# A nanobody against dihydropteroate synthase

The target is bacterial dihydropteroate synthase, with this sequence: MFVIGERINGMFRSVARAIRERDAAAIADLARRQVAAGAQALDLNTGPTGDDPAEVMTWLVQTVQEAVDVPLSMDSPKPAVVAAGLRACRGRAIINSTTGARERLDALLPLAQEFGASLIALTIDERGIPRNAAARAEIALGIVAAAVEAGLPTDRLYLDPIVLPVSAAQDQCREALEAIGAFRSLCQPPPHILIGLSNVSQGAPNRPLINRTYLVMAMALGVDAAIADPLDRDLMDALRTASILLNQEIYAEGYLQPQPAA

The starting nanobody, numbered sequentially like the target, is: QVQLVESGGGLVQPGGSLRLSCVDSRSTLSDYNNNWYRQAPGKERELVAALYVFGATLYADSVKGRFTISRDNAKNTVYLQMRDLKPEDTAVYYCNLRSKNGSADGPWGQGTQVTVSS

Here is the predicted structure of the unmutated complex.
Amino acid sequence: MFVIGERINGMFRSVARAIRERDAAAIADLARRQVAAGAQALDLNTGPTGDDPAEVMTWLVQTVQEAVDVPLSMDSPKPAVVAAGLRACRGRAIINSTTGARERLDALLPLAQEFGASLIALTIDERGIPRNAAARAEIALGIVAAAVEAGLPTDRLYLDPIVLPVSAAQDQCREALEAIGAFRSLCQPPPHILIGLSNVSQGAPNRPLINRTYLVMAMALGVDAAIADPLDRDLMDALRTASILLNQEIYAEGYLQPQPAA
Amino acid sequence: QVQLVESGGGLVQPGGSLRLSCVDSRSTLSDYNNNWYRQAPGKERELVAALYVFGATLYADSVKGRFTISRDNAKNTVYLQMRDLKPEDTAVYYCNLRSKNGSADGPWGQGTQVTVSS
Repeated sequence: MFVIGERINGMFRSVARAIRERDAAAIADLARRQVAAGAQALDLNTGPTGDDPAEVMTWLVQTVQEAVDVPLSMDSPKPAVVAAGLRACRGRAIINSTTGARERLDALLPLAQEFGASLIALTIDERGIPRNAAARAEIALGIVAAAVEAGLPTDRLYLDPIVLPVSAAQDQCREALEAIGAFRSLCQPPPHILIGLSNVSQGAPNRPLINRTYLVMAMALGVDAAIADPLDRDLMDALRTASILLNQEIYAEGYLQPQPAA
Repeated sequence: QVQLVESGGGLVQPGGSLRLSCVDSRSTLSDYNNNWYRQAPGKERELVAALYVFGATLYADSVKGRFTISRDNAKNTVYLQMRDLKPEDTAVYYCNLRSKNGSADGPWGQGTQVTVSS
């Protein structure tokens, strides 16, 4: 299970303040804490700053990559902001995100190729939110076809079935899960399957319980990546337990105990 | 600082209509998921409508078919068009921003009161 830590996001008040003040120590600390908690990559989102978001993304990349050595996800709807992050990044990068819409594919596939980046693709297009798993799979097939035409290897493609909030779209929680199976069958080798987990609990109480329950369900259906909160201890314990129960990790009696720094 | 300002609330009779607005001239609302929440007295704040960064919309079951969320990117304004209002819709309505994955509560507005009463 590939975990992309979601916490370096200017929507969080403490992160917004650190960005405004250019508090590199605060950002570096948050990066180290997420990696220590089990994040294998970090998502970077400037939030709605008063500054130029391309400059803020550049600063975030520079600050984080000096503190930790993990892939960085450039989280912006603007190709120019994504490109600024890609130019600043020394290591592996992830573009977060394209959609199935032709305009976005045309803008982001060349960037993925130029920088050797992985690409997250939301299974949504100009027609709006797909109503079921089959509609998601149709859009996913179009994305795979565009990626193949552009020469992007399928192991650098992450298909996202569009996790929606239970509080407003309860029926869609199941449809996103069913889409996971359909995505695994689209091509050989299959692309990765990623969820933005925290959206499932938007607007609901008991967000940690909803998030960890949904993650375990998605893991059982074959999701292999998630943008999630690695600082949620119960979530990470559920993830580790699910990995053992799915026979993806070897059971050891102390599997939840913190490991000493190596 | 980013500050969201809601407007358009008021007193309306059952069956009536209102259009709420949410604006922040200092930020680009189209870069984020735009949400409307409401909170009735003594109740938890609940999601009413969402407009995703790529244009898709989502509605709570209690308002589906009666409420419409939209955005005017040139005016950096998000709207909630409410039709066929019911007494159960009485609440303070808030707009807010969220990242694509829904992880953080972003900036909130101060709210606008909607009262549906005869």

Every structure and binding effect described here is computed, not measured.

## CDR1 and the edge of CDR2

The first variant makes the CDR1 swap Y32R and is inferior by the score to the starting design, our initial reference. Like tyrosine, arginine lies against the target's M11, G47 and P48 and hydrogen-bonds to the G47 backbone, although binder S99 loses its bond to target N9. This largely nonpolar patch may suit a flat ring better than a flexible, charged chain.

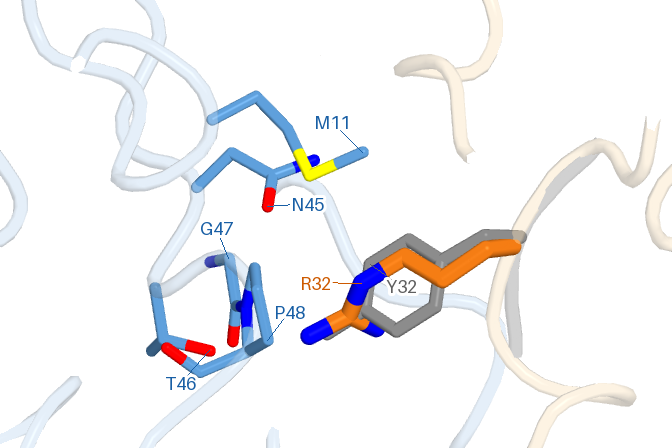
Y32R beside target M11, G47 and P48, with the old side chain gray, the new one orange and target residues blue. Only one of the repeated predictions is pictured each time, with dashes for its possible hydrogen bonds; the text goes by what most predictions agree on, which may be fewer bonds.

Pairing T57I with Y59H in CDR2 leaves the score about level. Old and new side chains alike only graze the target, at I129 and A168 respectively. Binder L47 and A60 gain contact with target A168, while binder A56 and L97 lose some packing. Neither swap is kept.

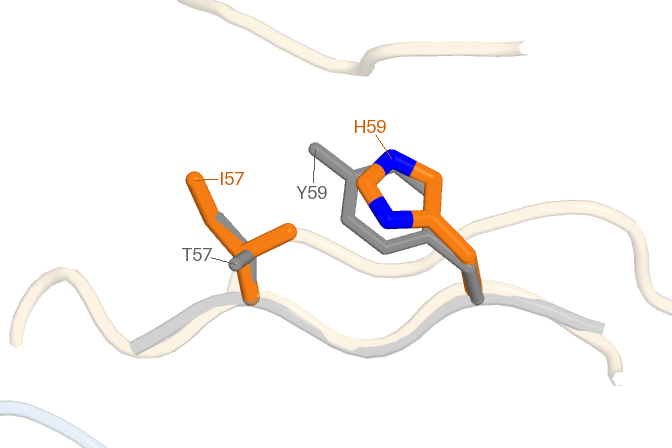
T57I and Y59H, with no target residue near enough to draw.

D31H, back in CDR1, also ties with the reference. Aspartate packs against target P77 and K78 and forms a salt bridge with the lysine; histidine retains only the K78 packing. The bridge may be worth little, or a new hydrogen bond from binder S103 to target N9 may compensate. D31 stays.

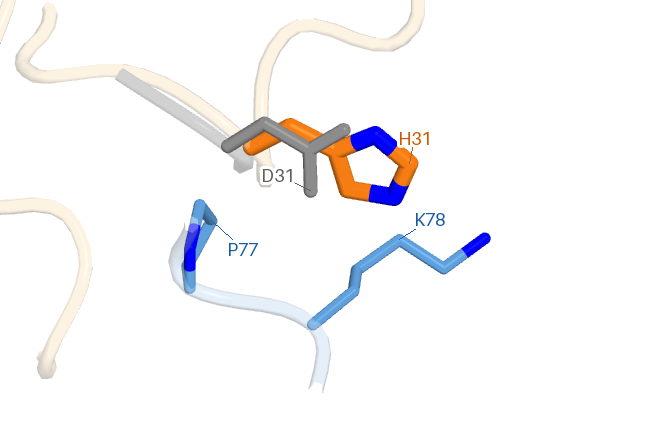
D31H next to target P77 and K78.

## CDR3 and the polar pocket

With A104Y, the score hardly moves. Alanine sits against target M11 and F12, whereas tyrosine merely brushes F12 and R207, and the backbone of binder G102 gains a bond to target N199. The larger ring finds no steady packing, and alanine remains.

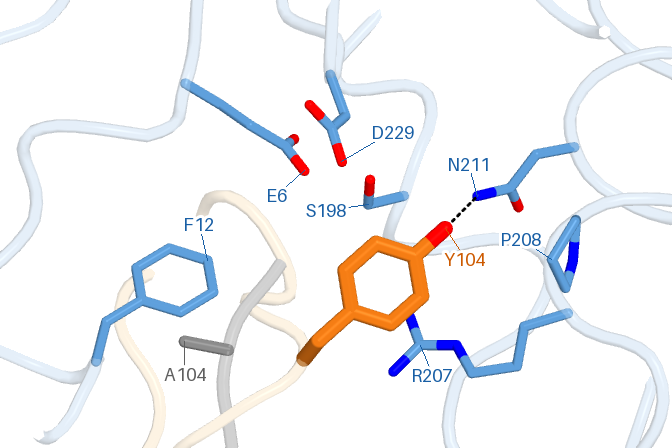
A104Y among target residues including E6, F12 and R207.

The score rates L97R inferior. Leucine touches both M11 and P48 on the target, but arginine keeps only P48, and binder D31 slips off target P77. As at binder position 32, a charge seems a poor replacement for a hydrophobic group beside this patch.

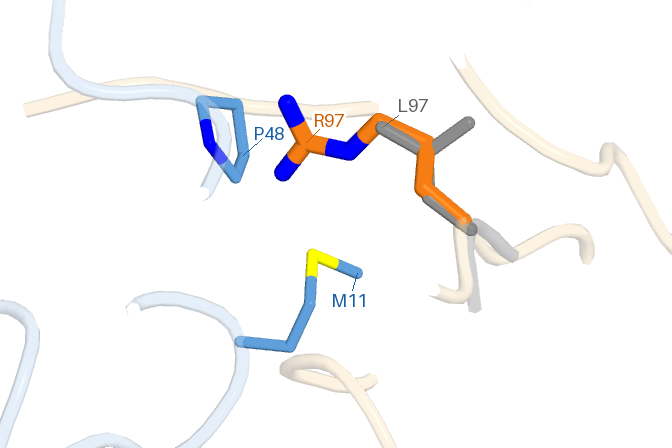
L97R with target M11 and P48.

N101S is superior by the score and becomes the reference. Asparagine hydrogen-bonds to target E6, rests on G196 and makes a backbone-to-backbone bond with N199. Serine trades these for a hydrogen bond to target D75, while the backbone of binder S103 picks up target R207 and binder D31 leaves target P77. The short hydroxyl side chain probably fits this polar pocket more easily and lets the loop resettle.

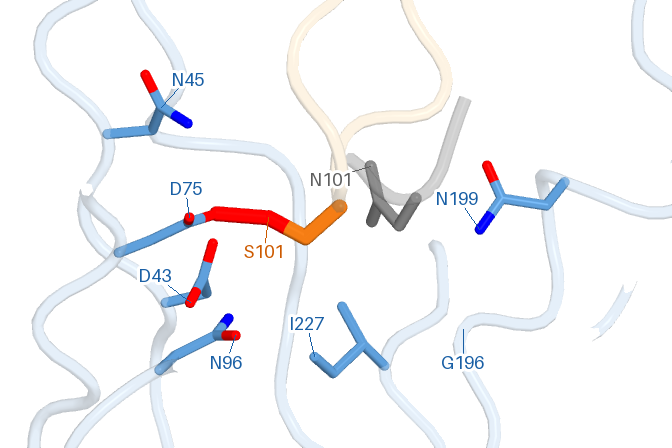
N101S in a pocket that includes target D75, N96, G196 and N199.

On that background, D105S gives a variant inferior by the score. Aspartate lies at the margin of target M11 and R207; serine stays only near M11. Binder D31 regains target P77, but the new bond from binder S103 to target R207 disappears. The negative charge may help hold that arginine beside the loop, even without a steady salt bridge.

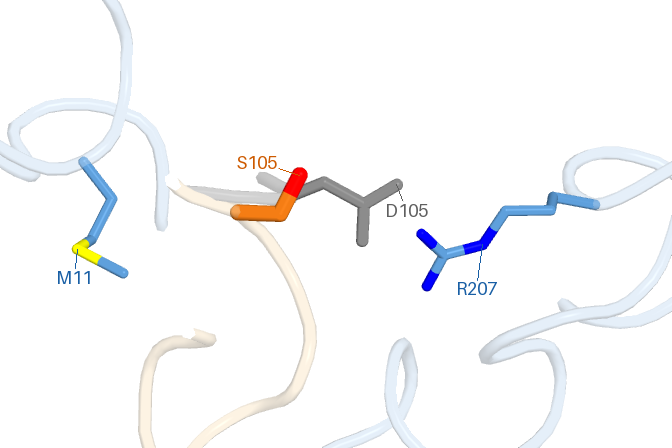
D105S near target M11 and R207.

G102E comes out even. Glycine scarcely reaches target N9, while glutamate packs against target N199 and Q202 and bonds through its backbone to R207. Binder D105 also engages target R13. In exchange, binder R98 leaves target Q202 and R207, and binder K100 loses a bond to the target's N96 backbone. The contacts seem redistributed more than improved, so glycine stays.

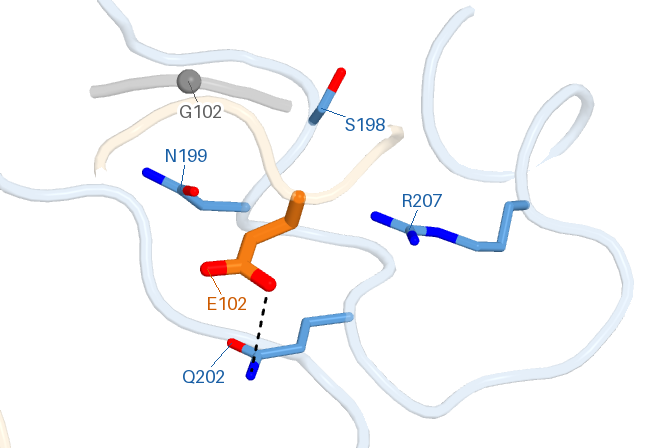
G102E with target S198, N199, Q202 and R207, the old binder laid onto the new pose.

The next swap, K100Y, proves superior by the score and joins N101S in the reference. Lysine has a salt bridge with target D75 and hydrogen bonds to N96 and N199. Tyrosine instead packs against target S97 and bonds to its side chain and backbone. Binder A104 gains contact with target N9, though binder Y52 and S103 each lose a contact. A ring may fill this space better, and it avoids the cost of stripping water from a charge.

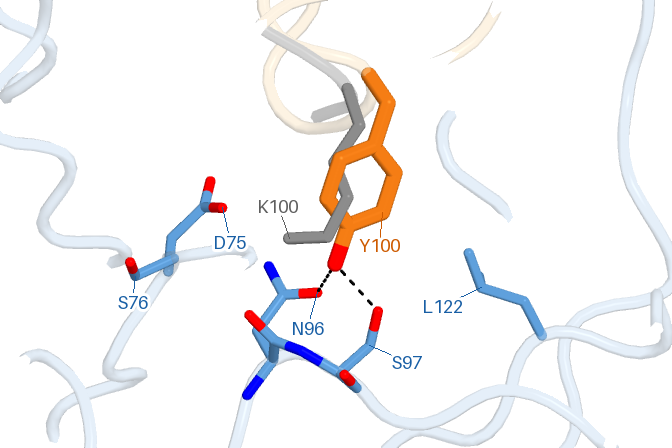
K100Y among target D75, S76, N96, S97 and L122.

R98S makes no real difference to the score. Arginine bonds to target N199 and the S198 backbone and packs on Q202, but it also sits near the like charge of R207. Serine only skims target M11 and Q202. Relief from repulsion, plus added packing by binder D31, Y52 and L97, may offset the lost bonds. R98 is retained.

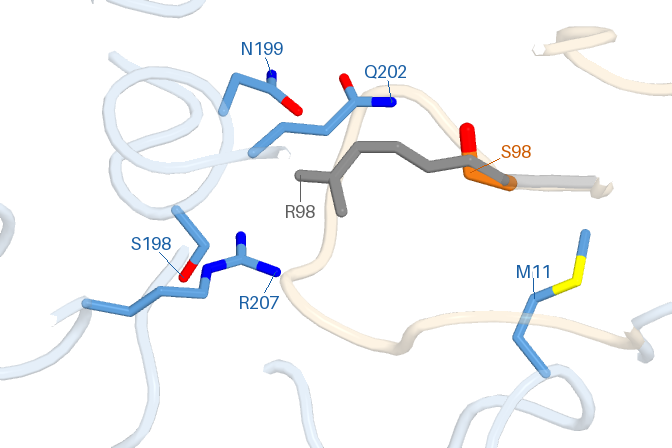
R98S with target M11, S198, N199, Q202 and R207.

## Around the rim of the site

The CDR2 variant T57P is on a par with the reference and is set aside. Proline, like threonine, makes only glancing contact with target I129. Binder Y52 recovers target L164, and binder A104 lets go of target N9. Together with the earlier isoleucine, this suggests that position 57 is a tolerant one.

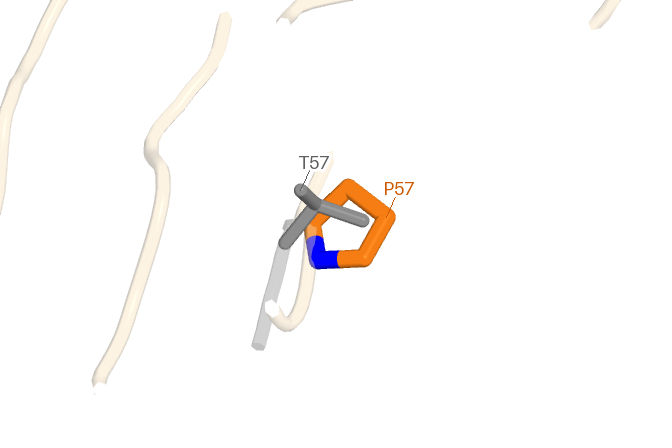
T57P, with no target residue within drawing range.

S103A in CDR3 likewise scores level. Both side chains rest against target E6, and no other contact changes. The hydroxyl appears dispensable in this setting, but the reference keeps serine.

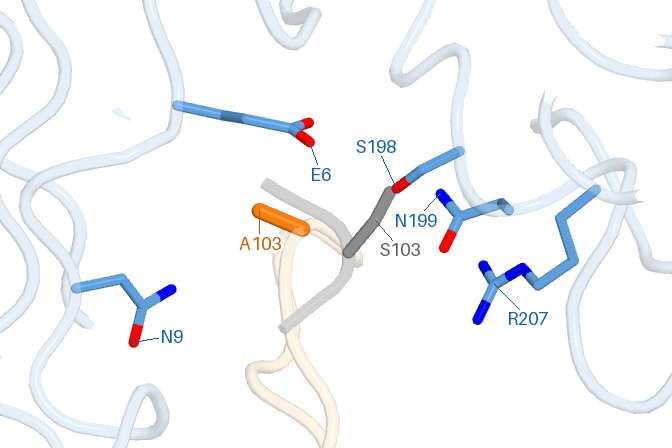
S103A beside target E6, N9, S198, N199 and R207.

Combining T28F in CDR1 with A56G in CDR2 yields a variant superior by the score, and both swaps carry forward. Threonine has no steady contact, whereas phenylalanine packs on target P48, a natural partner for an aromatic ring. Glycine gives up most of alanine's contact with target G128 and I129, perhaps allowing CDR2 to shift: binder Y52 now meets target L164, and binder F54 meets target P77.

CDR3 adjusts too. The backbone of binder S103 bonds to target E6, and binder Y100 leaves target S97 for L122 and D160. Neither swap is tested alone, so the credit cannot be divided.

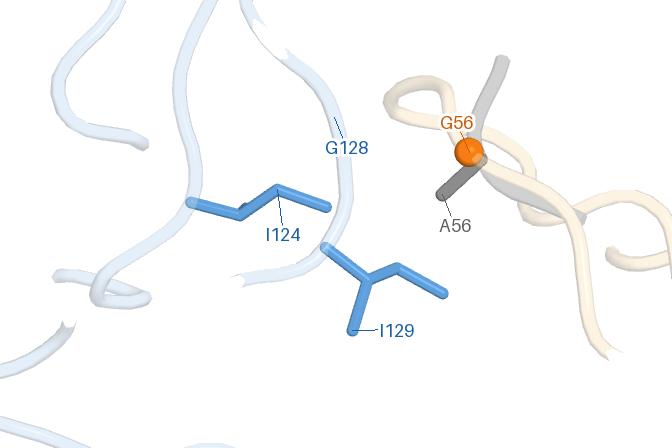
A56G next to target I124, G128 and I129.

## Aromatic positions and their neighbors

F54Y with Y100F matches the new reference on the score. At binder position 54, either ring packs against target P77, T99, R104 and L122. At position 100, phenylalanine loses tyrosine's hydrogen bond to target D160, but extends its packing from L122 to I124 and I162 and keeps the backbone bond to N199. The rings seem to matter more than the hydroxyls, though opposing effects could cancel. Neither swap is adopted.

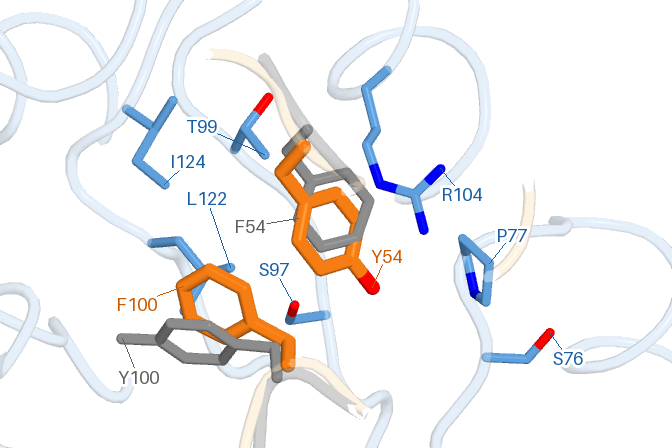
F54Y and Y100F with target residues including P77, T99, R104, L122 and I124.

Y32F leaves the score essentially unchanged, so tyrosine stays. Phenylalanine preserves the packing on target M11, G47 and P48 without the bond to the G47 backbone, and binder F28 gains contact with target T49. Arginine kept that bond and still fared worse, which points to the ring as the useful part of binder Y32.

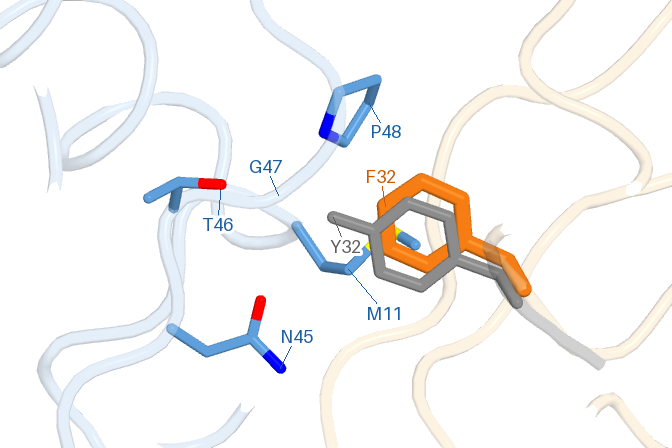
Y32F against target M11, N45, T46, G47 and P48.

By the score, the CDR2 pair Y52S and G55E is inferior. Tyrosine covers target I129 and L164, and glycine sits at the fringe of I124 and I129; neither replacement makes steady contact. Binder R98 gains a bond to target Q202, evidently too little to compensate. Lost hydrophobic packing is a plausible cause, but replacing glycine with a charged residue could also contribute.

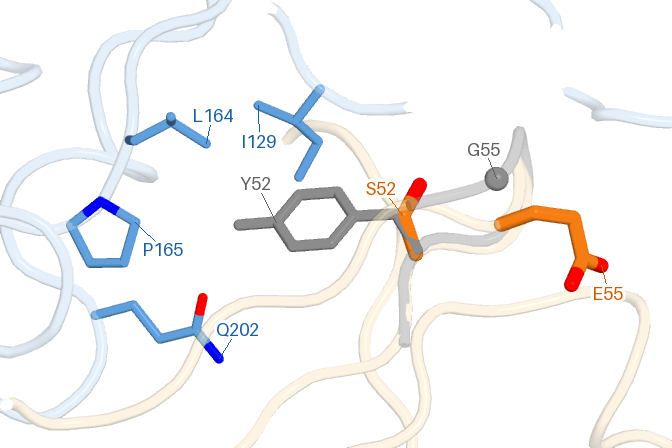
Y52S and G55E near target I129, L164, P165 and Q202.

L58I in CDR2 together with G102A in CDR3 ends in a draw on the score. Leucine packs on target P165 and A168, isoleucine on L164 and P165. Alanine turns glycine's faint contacts into packing on target E6, N9 and F12, with a backbone bond to S198. Binder Y32, R98 and Y100 also gain hydrogen bonds. The contacts do not explain why these additions bring no advantage, and the reference stands.

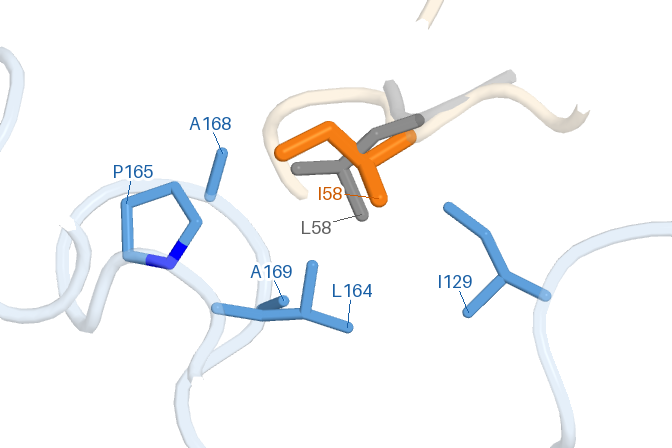
L58I beside target I129, L164, P165, A168 and A169.

## The whole interface

The best design carries T28F, A56G, K100Y and N101S. It is far superior to the start by the score, and its interface is predicted with confidence. Its sequence is: QVQLVESGGGLVQPGGSLRLSCVDSRSFLSDYNNNWYRQAPGKERELVAALYVFGGTLYADSVKGRFTISRDNAKNTVYLQMRDLKPEDTAVYYCNLRSYSGSADGPWGQGTQVTVSS

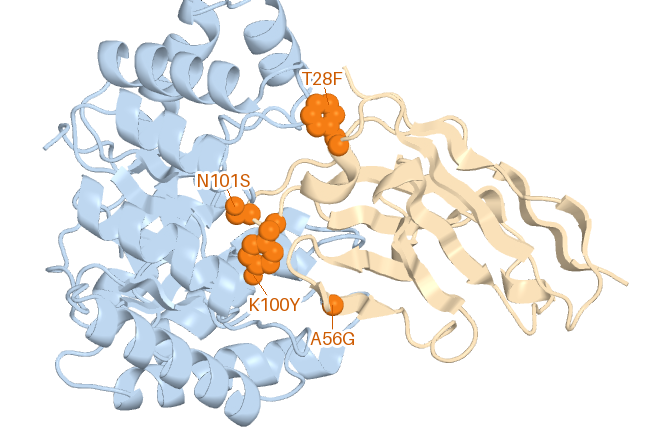
The final complex, with the target pale blue, the binder pale orange and side chains that differ from the start as orange spheres.

The predictions favor hydrophobic cover for the target's M11, G47 and P48 patch: an aromatic ring at binder position 32 and leucine at 97, with F28, favored as part of a pair, also reaching P48. In CDR2, the modelled interface rests on Y52 against target I129 and L164, a ring at 54 against target P77 and L122, and an aliphatic residue at 58 against target P165.

In CDR3, they favor an aromatic residue at 100 and a small polar serine at 101, which in the final model bonds to target D75 and N96. Aspartate at 105 is worth keeping near target R207. Binder positions 31, 57, 59, 98 and 102 to 104 tolerate the swaps tried without clear gain.

The changes to avoid are arginine at binder positions 32 or 97, serine at 105, and serine at 52 combined with glutamate at 55. Overall, predicted binding seems to depend more on well-placed rings and a well-fitted CDR3 than on accumulating salt bridges and hydrogen bonds.